# Designing a nanobody against the MakABE regulator

The target here is the regulator of MakABE, a tripartite alpha-pore-forming toxin from Pseudomonas; the chain modelled may be a single domain of it. The binder is a nanobody. Every structure and every binding outcome below was computed, and nothing was measured in a laboratory.

The site poses a mixed chemical problem. Target strands offer a greasy surface built from Leu7, Val9, Tyr26, Val28, Ala59 and the nearby loop residue Leu61. Around it lie polar and charged residues, including Ser5, Asp11, Asp29, Thr30, Lys31 and Glu39. A binder has to cover the first group without leaving its own charges stranded, and has to find partners among the second.

Target sequence: MSSISALIVIDTDGALASGSAMDNAYLVDTKGYLGSWGEGTSTLNTVCQDGQVVIWSIAALNPNADVAITGFLGEMVSSGICRPSTNGPQGDQLWSGLVQSRQQFACFAYTVTLSVAGKSMSLNSSLKIA

Starting nanobody: QVQLVESGGGLVQAGGSLRLSCAASGLGGYILGSGWFRQAPGKEREFVAAIDVNGITDYADSVKGRFTISRDNSKNTQYLQMNSLKPEDTAVYYCAAKVFRRRGPPEILEYWGQGTQVTVSS

Structure prediction before any mutation:
Amino acid sequence: MSSISALIVIDTDGALASGSAMDNAYLVDTKGYLGSWGEGTSTLNTVCQDGQVVIWSIAALNPNADVAITGFLGEMVSSGICRPSTNGPQGDQLWSGLVQSRQQFACFAYTVTLSVAGKSMSLNSSLKIA
Amino acid sequence: QVQLVESGGGLVQAGGSLRLSCAASGLGGYILGSGWFRQAPGKEREFVAAIDVNGITDYADSVKGRFTISRDNSKNTQYLQMNSLKPEDTAVYYCAAKVFRRRGPPEILEYWGQGTQVTVSS
């Protein structure tokens, strides 16, 4: 069973200067390693299949910048398709959730809540069940 | 000019081991993830293994438990340890990387090595 890794890359200087994580975030998923390399935008649809585990992680372009995922909201969560949580020593930097398609092959929106150098921010993305 | 150079391929008997290396040079950016793909004659290129900037790994089902990907950030080098090799592992192995680069607008770029041959004999 292979998992999907969705890496959120934050330009922390840009996010703090503008107040917008959305304009300074880039999502990369592991789907891009399987034959086509993925999107480098803040609105990338993550493609997955029922029964897969998605692992969300976050990294800052600035090595000393303090960034963290603080939670997940939106249709993906409220519908029960995927409810990410964190249980490990990585704490707020690694979150995982099991995809339960419930016979739905569609895109489900979600919001990732973040801490960027202590400041609350968020970004919107989606999970596509194929 | 980013270059990825594979090494460590060769001929090995079934059941043997090889360690592939992929050294990156000329980086004007930040490596977000890297990995290995392989292509056997007459077949499509297939995913083998990947490791991202946070150390999260992923493997093709056909190599799980036998192959291990790792990275040495101080040398901009990733490694693929291949154990319990089988004749069906015979292929050209390519390393690949995704790099975030800020030369003007931010961008994510894909780079590929030229490949290294791995041949596993019975």

Both chains are numbered sequentially from the first residue shown. In the starting model, the nanobody's Leu32 (CDR1) and Val53 (CDR2) met the greasy strands, while Phe100, Pro106 and Ile108 (CDR3) covered Tyr26, Leu61 and Val28. Arg102, also in CDR3, formed a salt bridge with the target's Asp11.

## Ala50Phe/Val53Met/Asn54Val

These three mutations sat in or beside CDR2. Ala50 had no lasting contact with the target, Val53 packed against Leu7, and Asn54 only grazed Leu7, Ser57, Ile58 and Ala59.

If Ala50Phe/Val53Met/Asn54Val is tested, it should come out level with the running best, which was still the starting design and stayed unchanged. In the model, Phe50 reached Thr30, Met53 covered Leu7 and Ala59, and Val54 lay against Ala59. The added greasy contact probably brought little net gain, though the three effects can't be separated.

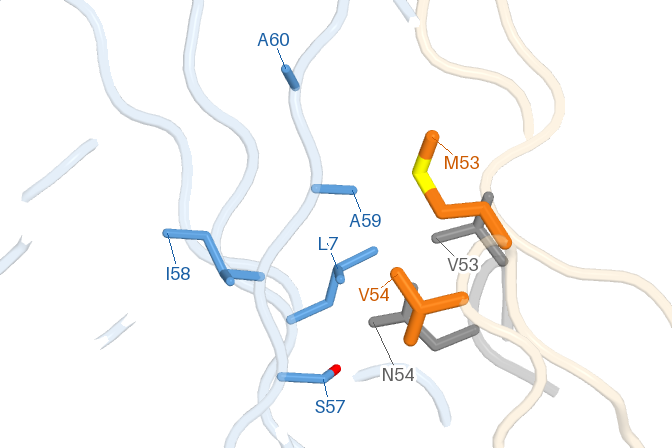
Close-up of Asn54Val and Val53Met near target residues Leu7, Ser57, Ile58, Ala59 and Ala60, with old side chains in gray, new ones in orange and the target in blue. In every panel, a dashed line is a polar contact in that particular model; a bond that most other predictions lack is treated as absent in the text.

## Leu32Asp

Leu32, in CDR1, rested on the target's Leu7 and Val9. This mutation put a negatively charged side chain in its place.

The Leu32Asp variant was predicted to engage the target less strongly than the running best did, so Leu32 was kept. The model could not place Asp32 reliably. The likely reason is simple: a charged carboxylate is a poor match for a leucine and a valine, which offer it no partner.

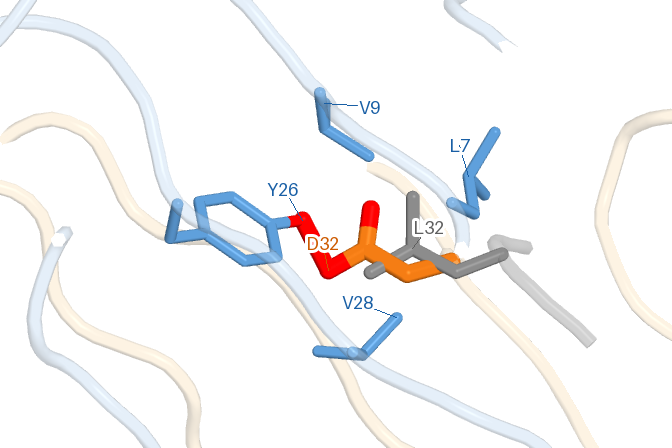
Close-up of Leu32Asp near target residues Leu7, Val9, Tyr26 and Val28.

## Pro106Gly

Pro106, in CDR3, packed its ring against the target's Tyr26. Glycine removes that ring altogether.

The Pro106Gly substitution was predicted to enhance affinity for the target, and it was carried forward into a new running best. Gly106 now made a hydrogen bond to Tyr26 through its own backbone, while Leu32 elsewhere lost its contact with Leu7. Losing the bulk of proline may have let the loop's backbone come close enough to bond, a trade that seems to have outweighed the lost packing.

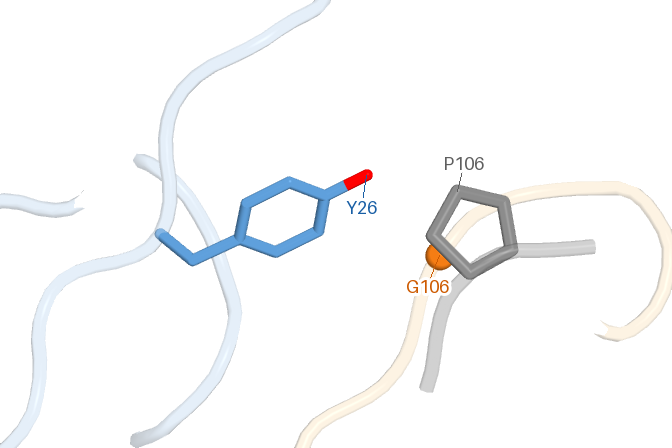
Close-up of Pro106Gly beside target residue Tyr26.

## Gly33Ile/Ile108Val

Gly33, in CDR1, had no lasting contact with the target. Ile108, in CDR3, covered Tyr26, Val28 and Gly40. One mutation added a greasy side chain and the other trimmed one slightly.

If Gly33Ile/Ile108Val is tested, it should come out ahead of the running best, and both mutations were kept. Ile33 now packed against Val28 and Thr30, while Val108 held Val28 and Gly40 but let go of Tyr26. The new contacts at position 33 are a plausible source of the gain, but the two mutations were never modelled apart.

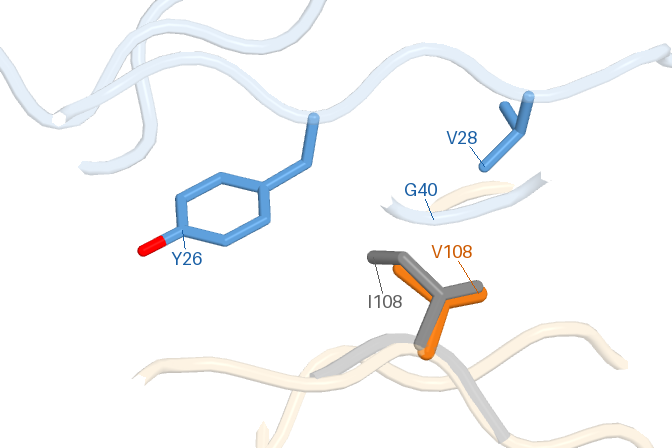
Close-up of Ile108Val near target residues Tyr26, Val28 and Gly40.

## Ile56Val/Lys98Gly

Ile56, in CDR2, packed against the target's Leu94. Lys98, in CDR3, was busier: it formed a salt bridge with Glu39, packed against that residue, and hydrogen-bonded to the backbone of Asp29.

The Ile56Val/Lys98Gly variant was predicted to engage the target far less strongly than the running best did, and neither mutation was kept. Val56 lost its lasting contact, Gly98 merely brushed the target's Trp37, and the whole pose shifted. Glycine has no charge to offer Glu39, which probably matters, but this mutant alone can't rule out a contribution from Val56.

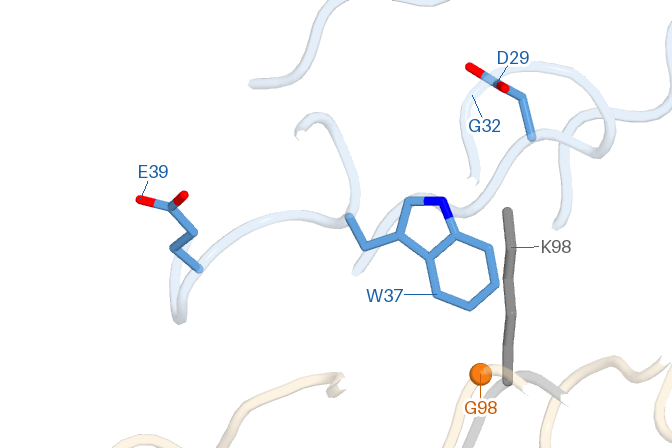
Close-up of Lys98Gly near target residues Asp29, Gly32, Trp37 and Glu39.

## Leu32Val/Val53Thr/Val108Leu

This mutant changed all three CDRs. Leu32 packed against Val9, Val53 lightly touched Leu7 and Ala59, and Val108 covered Val28 and Gly40.

The Leu32Val/Val53Thr/Val108Leu substitution was predicted to reduce affinity for the target by a large margin, and the running best stood. None of the three new side chains could be placed with confidence. That fits a disturbed greasy contact, but it doesn't show which mutation was to blame.

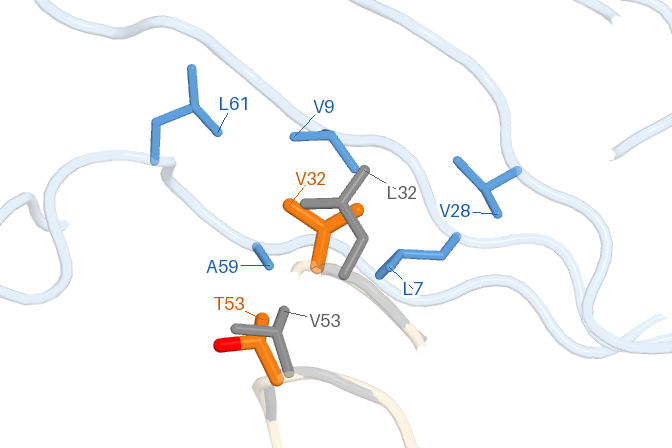
Close-up of Leu32Val and Val53Thr near target residues Leu7, Val9, Val28, Ala59 and Leu61.

## Ile56Val

Here the CDR2 mutation seen earlier beside Lys98Gly was made alone. Ile56 again began in contact with the target's Leu94.

If Ile56Val is tested, it should come out level with the running best; isoleucine was retained. Val56 still packed against Leu94, presumably because the two side chains are so alike. This also sheds light on the earlier pair: since Ile56Val costs little by itself, most of that predicted loss probably came from removing Lys98, or from the combination.

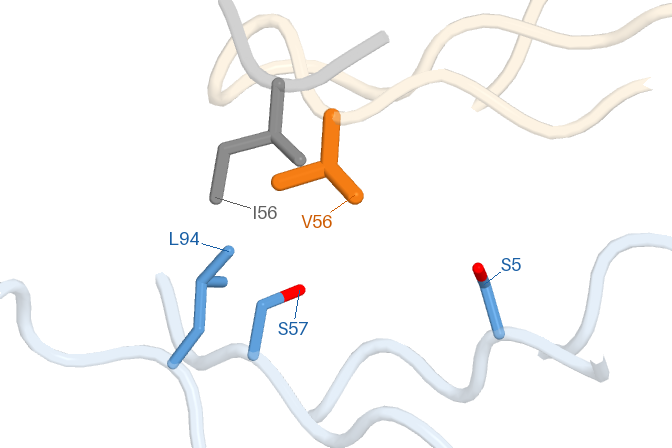
Close-up of Ile56Val near target residues Ser5, Ser57 and Leu94.

## Asn54Val/Phe100Val

In the running best, the side chain of Asn54 (CDR2) hydrogen-bonded to the backbone of Ile58. Phe100 (CDR3) lay across Tyr26 and Leu61.

The Asn54Val/Phe100Val variant was predicted to engage the target far less strongly than the running best did, so both old residues stayed. Val54 only skimmed Ser57, Ile58 and Ala59, and Val100 kept Tyr26 but lost Leu61. The pose shifted too, costing Arg102 its salt bridge with Asp11 and Asp58 its salt bridge with Lys31. Valine can't replace asparagine's hydrogen bond or fill phenylalanine's space, but the two losses came together.

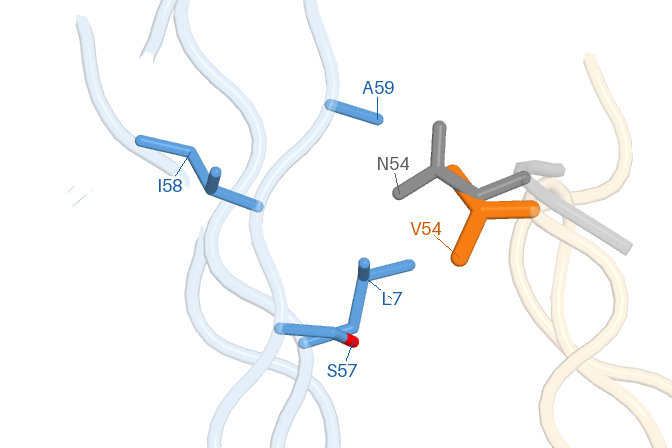
Close-up of Asn54Val near target residues Leu7, Ser57, Ile58 and Ala59.

## Leu32Val/Val53Phe/Arg102Lys

Leu32 again started against Val9, and Val53 lightly touched Leu7 and Ala59. Arg102 held its salt bridge with the target's Asp11.

The Leu32Val/Val53Phe/Arg102Lys substitution was predicted to reduce affinity for the target by a large margin, and none of it was adopted. Yet Val32 found Val28, Phe53 packed against Ala59, and Lys102 kept the salt bridge while adding a hydrogen bond to Asn24. The pose shifted and Gly106 lost its backbone bond to Tyr26. That loss may have contributed, but the contacts don't fully explain so large a drop.

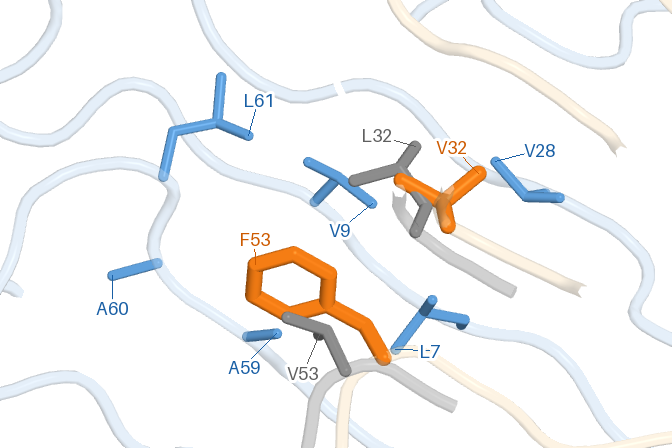
Close-up of Leu32Val and Val53Phe near target residues Leu7, Val9, Val28, Ala59, Ala60 and Leu61.

## Leu32Phe/Asp58Thr/Val108Trp

Two of these mutations brought in large aromatics, at Leu32 (on Val9) and Val108 (on Val28 and Gly40). The third removed the charge of Asp58, the CDR2 residue in a salt bridge with the target's Lys31.

If Leu32Phe/Asp58Thr/Val108Trp is tested, it should come out behind the running best, which was left as it was. Phe32 spread over Leu7, Val9, Ala59 and Leu61, and Trp108 over Val9, Tyr26 and Val28. Thr58, however, made only glancing contacts, and in the shifted pose Lys98 lost its hydrogen bond to Asp29 and its packing on Glu39. Extra greasy contact apparently didn't make up for weaker polar pairing.

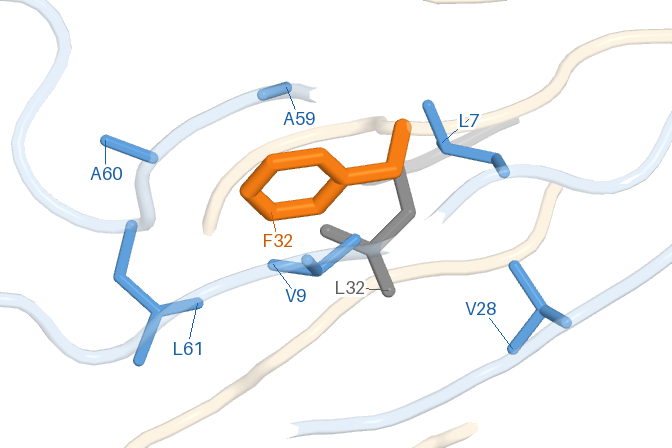
Close-up of Leu32Phe near target residues Leu7, Val9, Val28, Ala59, Ala60 and Leu61.

## Asp58Glu/Phe100His

Asp58 paired with the target's Lys31, and Phe100 covered Tyr26 and Leu61. Glutamate keeps the negative charge on a longer side chain, while histidine is a smaller, more polar ring than phenylalanine.

The Asp58Glu/Phe100His variant was predicted to engage the target far less strongly than the running best did, and both mutations were dropped. Neither new side chain settled into a reliable position. Histidine's polarity suits Leu61 poorly, which may be part of the reason, but the pair can't be untangled.

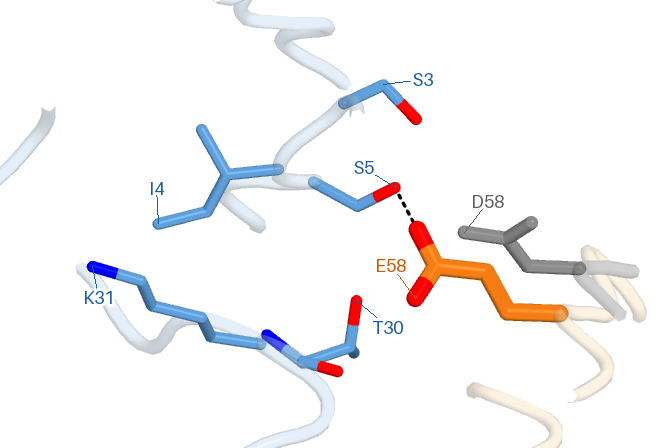
Close-up of Asp58Glu near target residues Ser3, Ile4, Ser5, Thr30 and Lys31.

## Asp52Leu/Val53Met/Glu110Gln

Asp52 and Val53, neighbours in CDR2, made only light contact: Asp52 with Leu7 and Ser57, Val53 with Leu7 and Ala59. Glu110, in CDR3, had no lasting contact.

The Asp52Leu/Val53Met/Glu110Gln substitution was predicted to enhance affinity for the target, and all three mutations were carried forward. Leu52 packed against Leu7, Met53 against Val9 and Ala59, and the side chain of Gln110 hydrogen-bonded to the backbone of Tyr33. The pose shifted, with Phe37 gaining Gly32 and Tyr33 while Asn54 lost its bond to Ile58. Swapping a charge for a greasy side chain beside Leu7 probably helped, though the shares of the three are unknown.

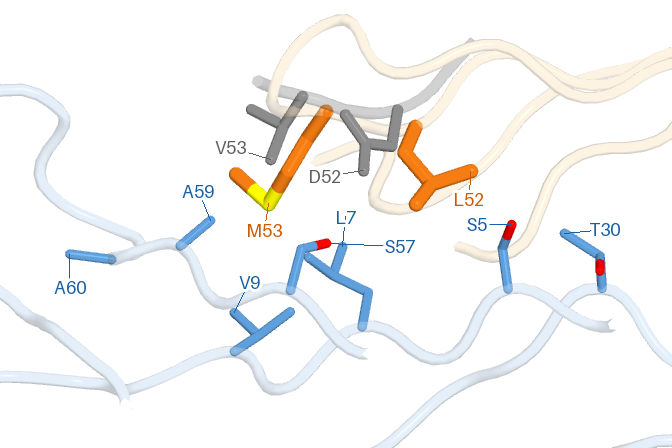
Close-up of Val53Met and Asp52Leu near target residues Ser5, Leu7, Val9, Thr30, Ser57, Ala59 and Ala60.

## Pro105Leu

Pro105, next to Gly106 in CDR3, did no more than graze the target's Tyr26.

If Pro105Leu is tested, it should come out level with the running best, which kept its proline. Leu105 made no lasting contact. A side chain that touches so little before and after probably has little to lose or gain.

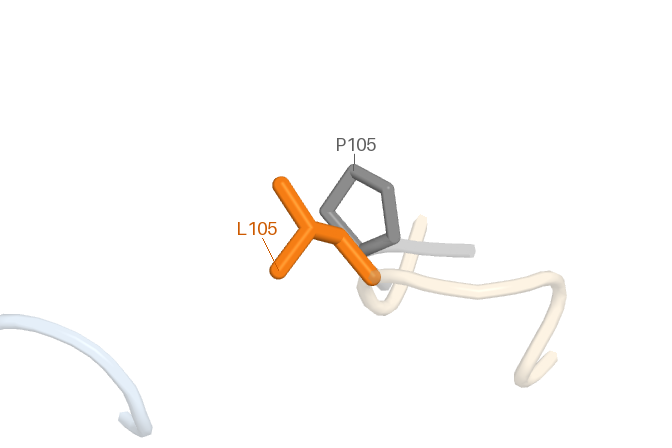
Close-up of Pro105Leu, with no target residue close enough to be drawn.

## Met53Leu

Met53, now part of the running best, packed against Val9 and Ala59. Leucine is also greasy, but shorter.

The Met53Leu variant was predicted to engage the target as strongly as the running best did, and methionine stayed. Leu53 kept Ala59 and gave up Val9. Either greasy side chain seems to serve here.

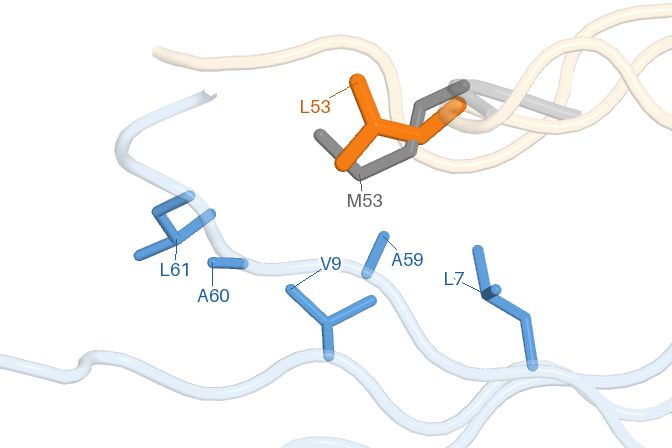
Close-up of Met53Leu near target residues Leu7, Val9, Ala59, Ala60 and Leu61.

## Leu52Tyr/Asp58Gln

Leu52 packed against Leu7, and Asp58, in the pose of the running best, hydrogen-bonded to Thr30.

The Leu52Tyr/Asp58Gln substitution was predicted to reduce affinity for the target, so neither mutation was kept. Locally the contacts grew: Tyr52 packed against Ser5, Leu7 and Thr30 and bonded to the backbone of Ser5, while Gln58 bonded to Ser5 and Thr30. Elsewhere, Phe37 lost Gly32, Arg45 lost Tyr33, and Gln110 lost its bond to Tyr33's backbone. Those distant losses may have outweighed the local gains.

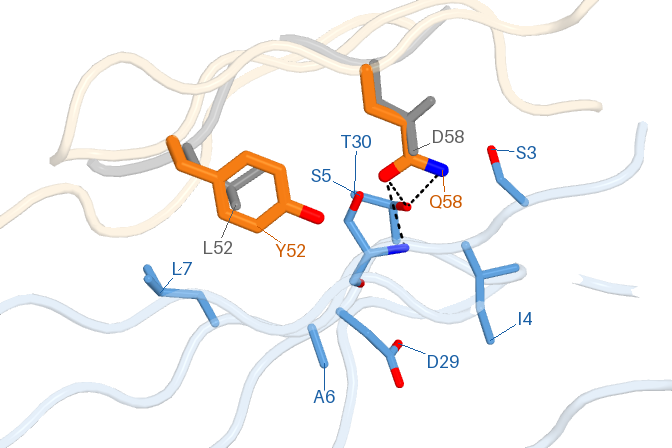
Close-up of Leu52Tyr and Asp58Gln near target residues Ser3, Ile4, Ser5, Ala6, Leu7, Asp29 and Thr30.

## The best design and what this target wants

The overall best was the mutant that added Asp52Leu/Val53Met/Glu110Gln to Pro106Gly and Gly33Ile/Ile108Val. It was predicted to bind far more strongly than the starting design, with a confidently modelled interface.

Best design: QVQLVESGGGLVQAGGSLRLSCAASGLGGYILISGWFRQAPGKEREFVAAILMNGITDYADSVKGRFTISRDNSKNTQYLQMNSLKPEDTAVYYCAAKVFRRRGPGEVLQYWGQGTQVTVSS

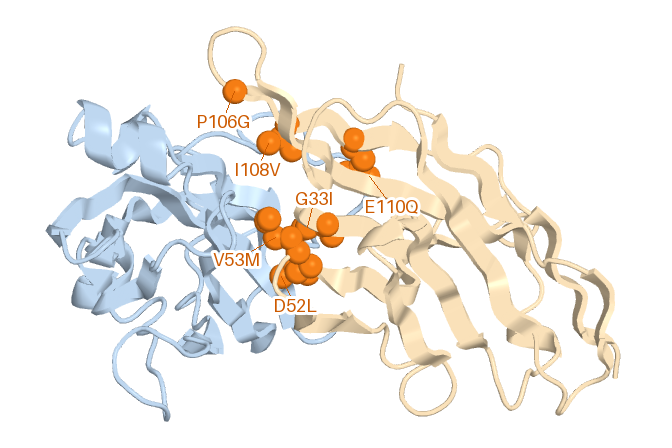
The whole complex, with the target in pale blue, the binder in pale orange and the side chains that differ from the start as orange spheres.

The predictions favor a greasy centre on the binder. Position 32 should stay leucine: aspartate alone was predicted to weaken binding, and valine and phenylalanine appeared only in mutants that fell behind. Position 53 accepts methionine or leucine, and position 56 isoleucine or valine. Leucine at 52 and isoleucine at 33 came with predicted gains, but always in company. Phenylalanine at 100 looks worth keeping for Tyr26 and Leu61, since both mutants that replaced it fell far behind, each with a second mutation.

Around that centre, the predictions favor well-paired polar groups. Lys98 suits Glu39, and removing it looked costly. Arg102 suits Asp11; lysine kept that pairing, but in a mutant that did poorly overall. Asp58 is best left alone, as threonine, glutamate and glutamine all came in losing combinations. Glycine at 106, tested alone, favors a backbone bond to Tyr26 over proline's bulk.

What to avoid, then, is a charge facing Leu7 and Val9, the loss of the lysine that meets Glu39, and the assumption that more contact means better binding. Several mutants gained contacts where they were changed and were still predicted to bind less well.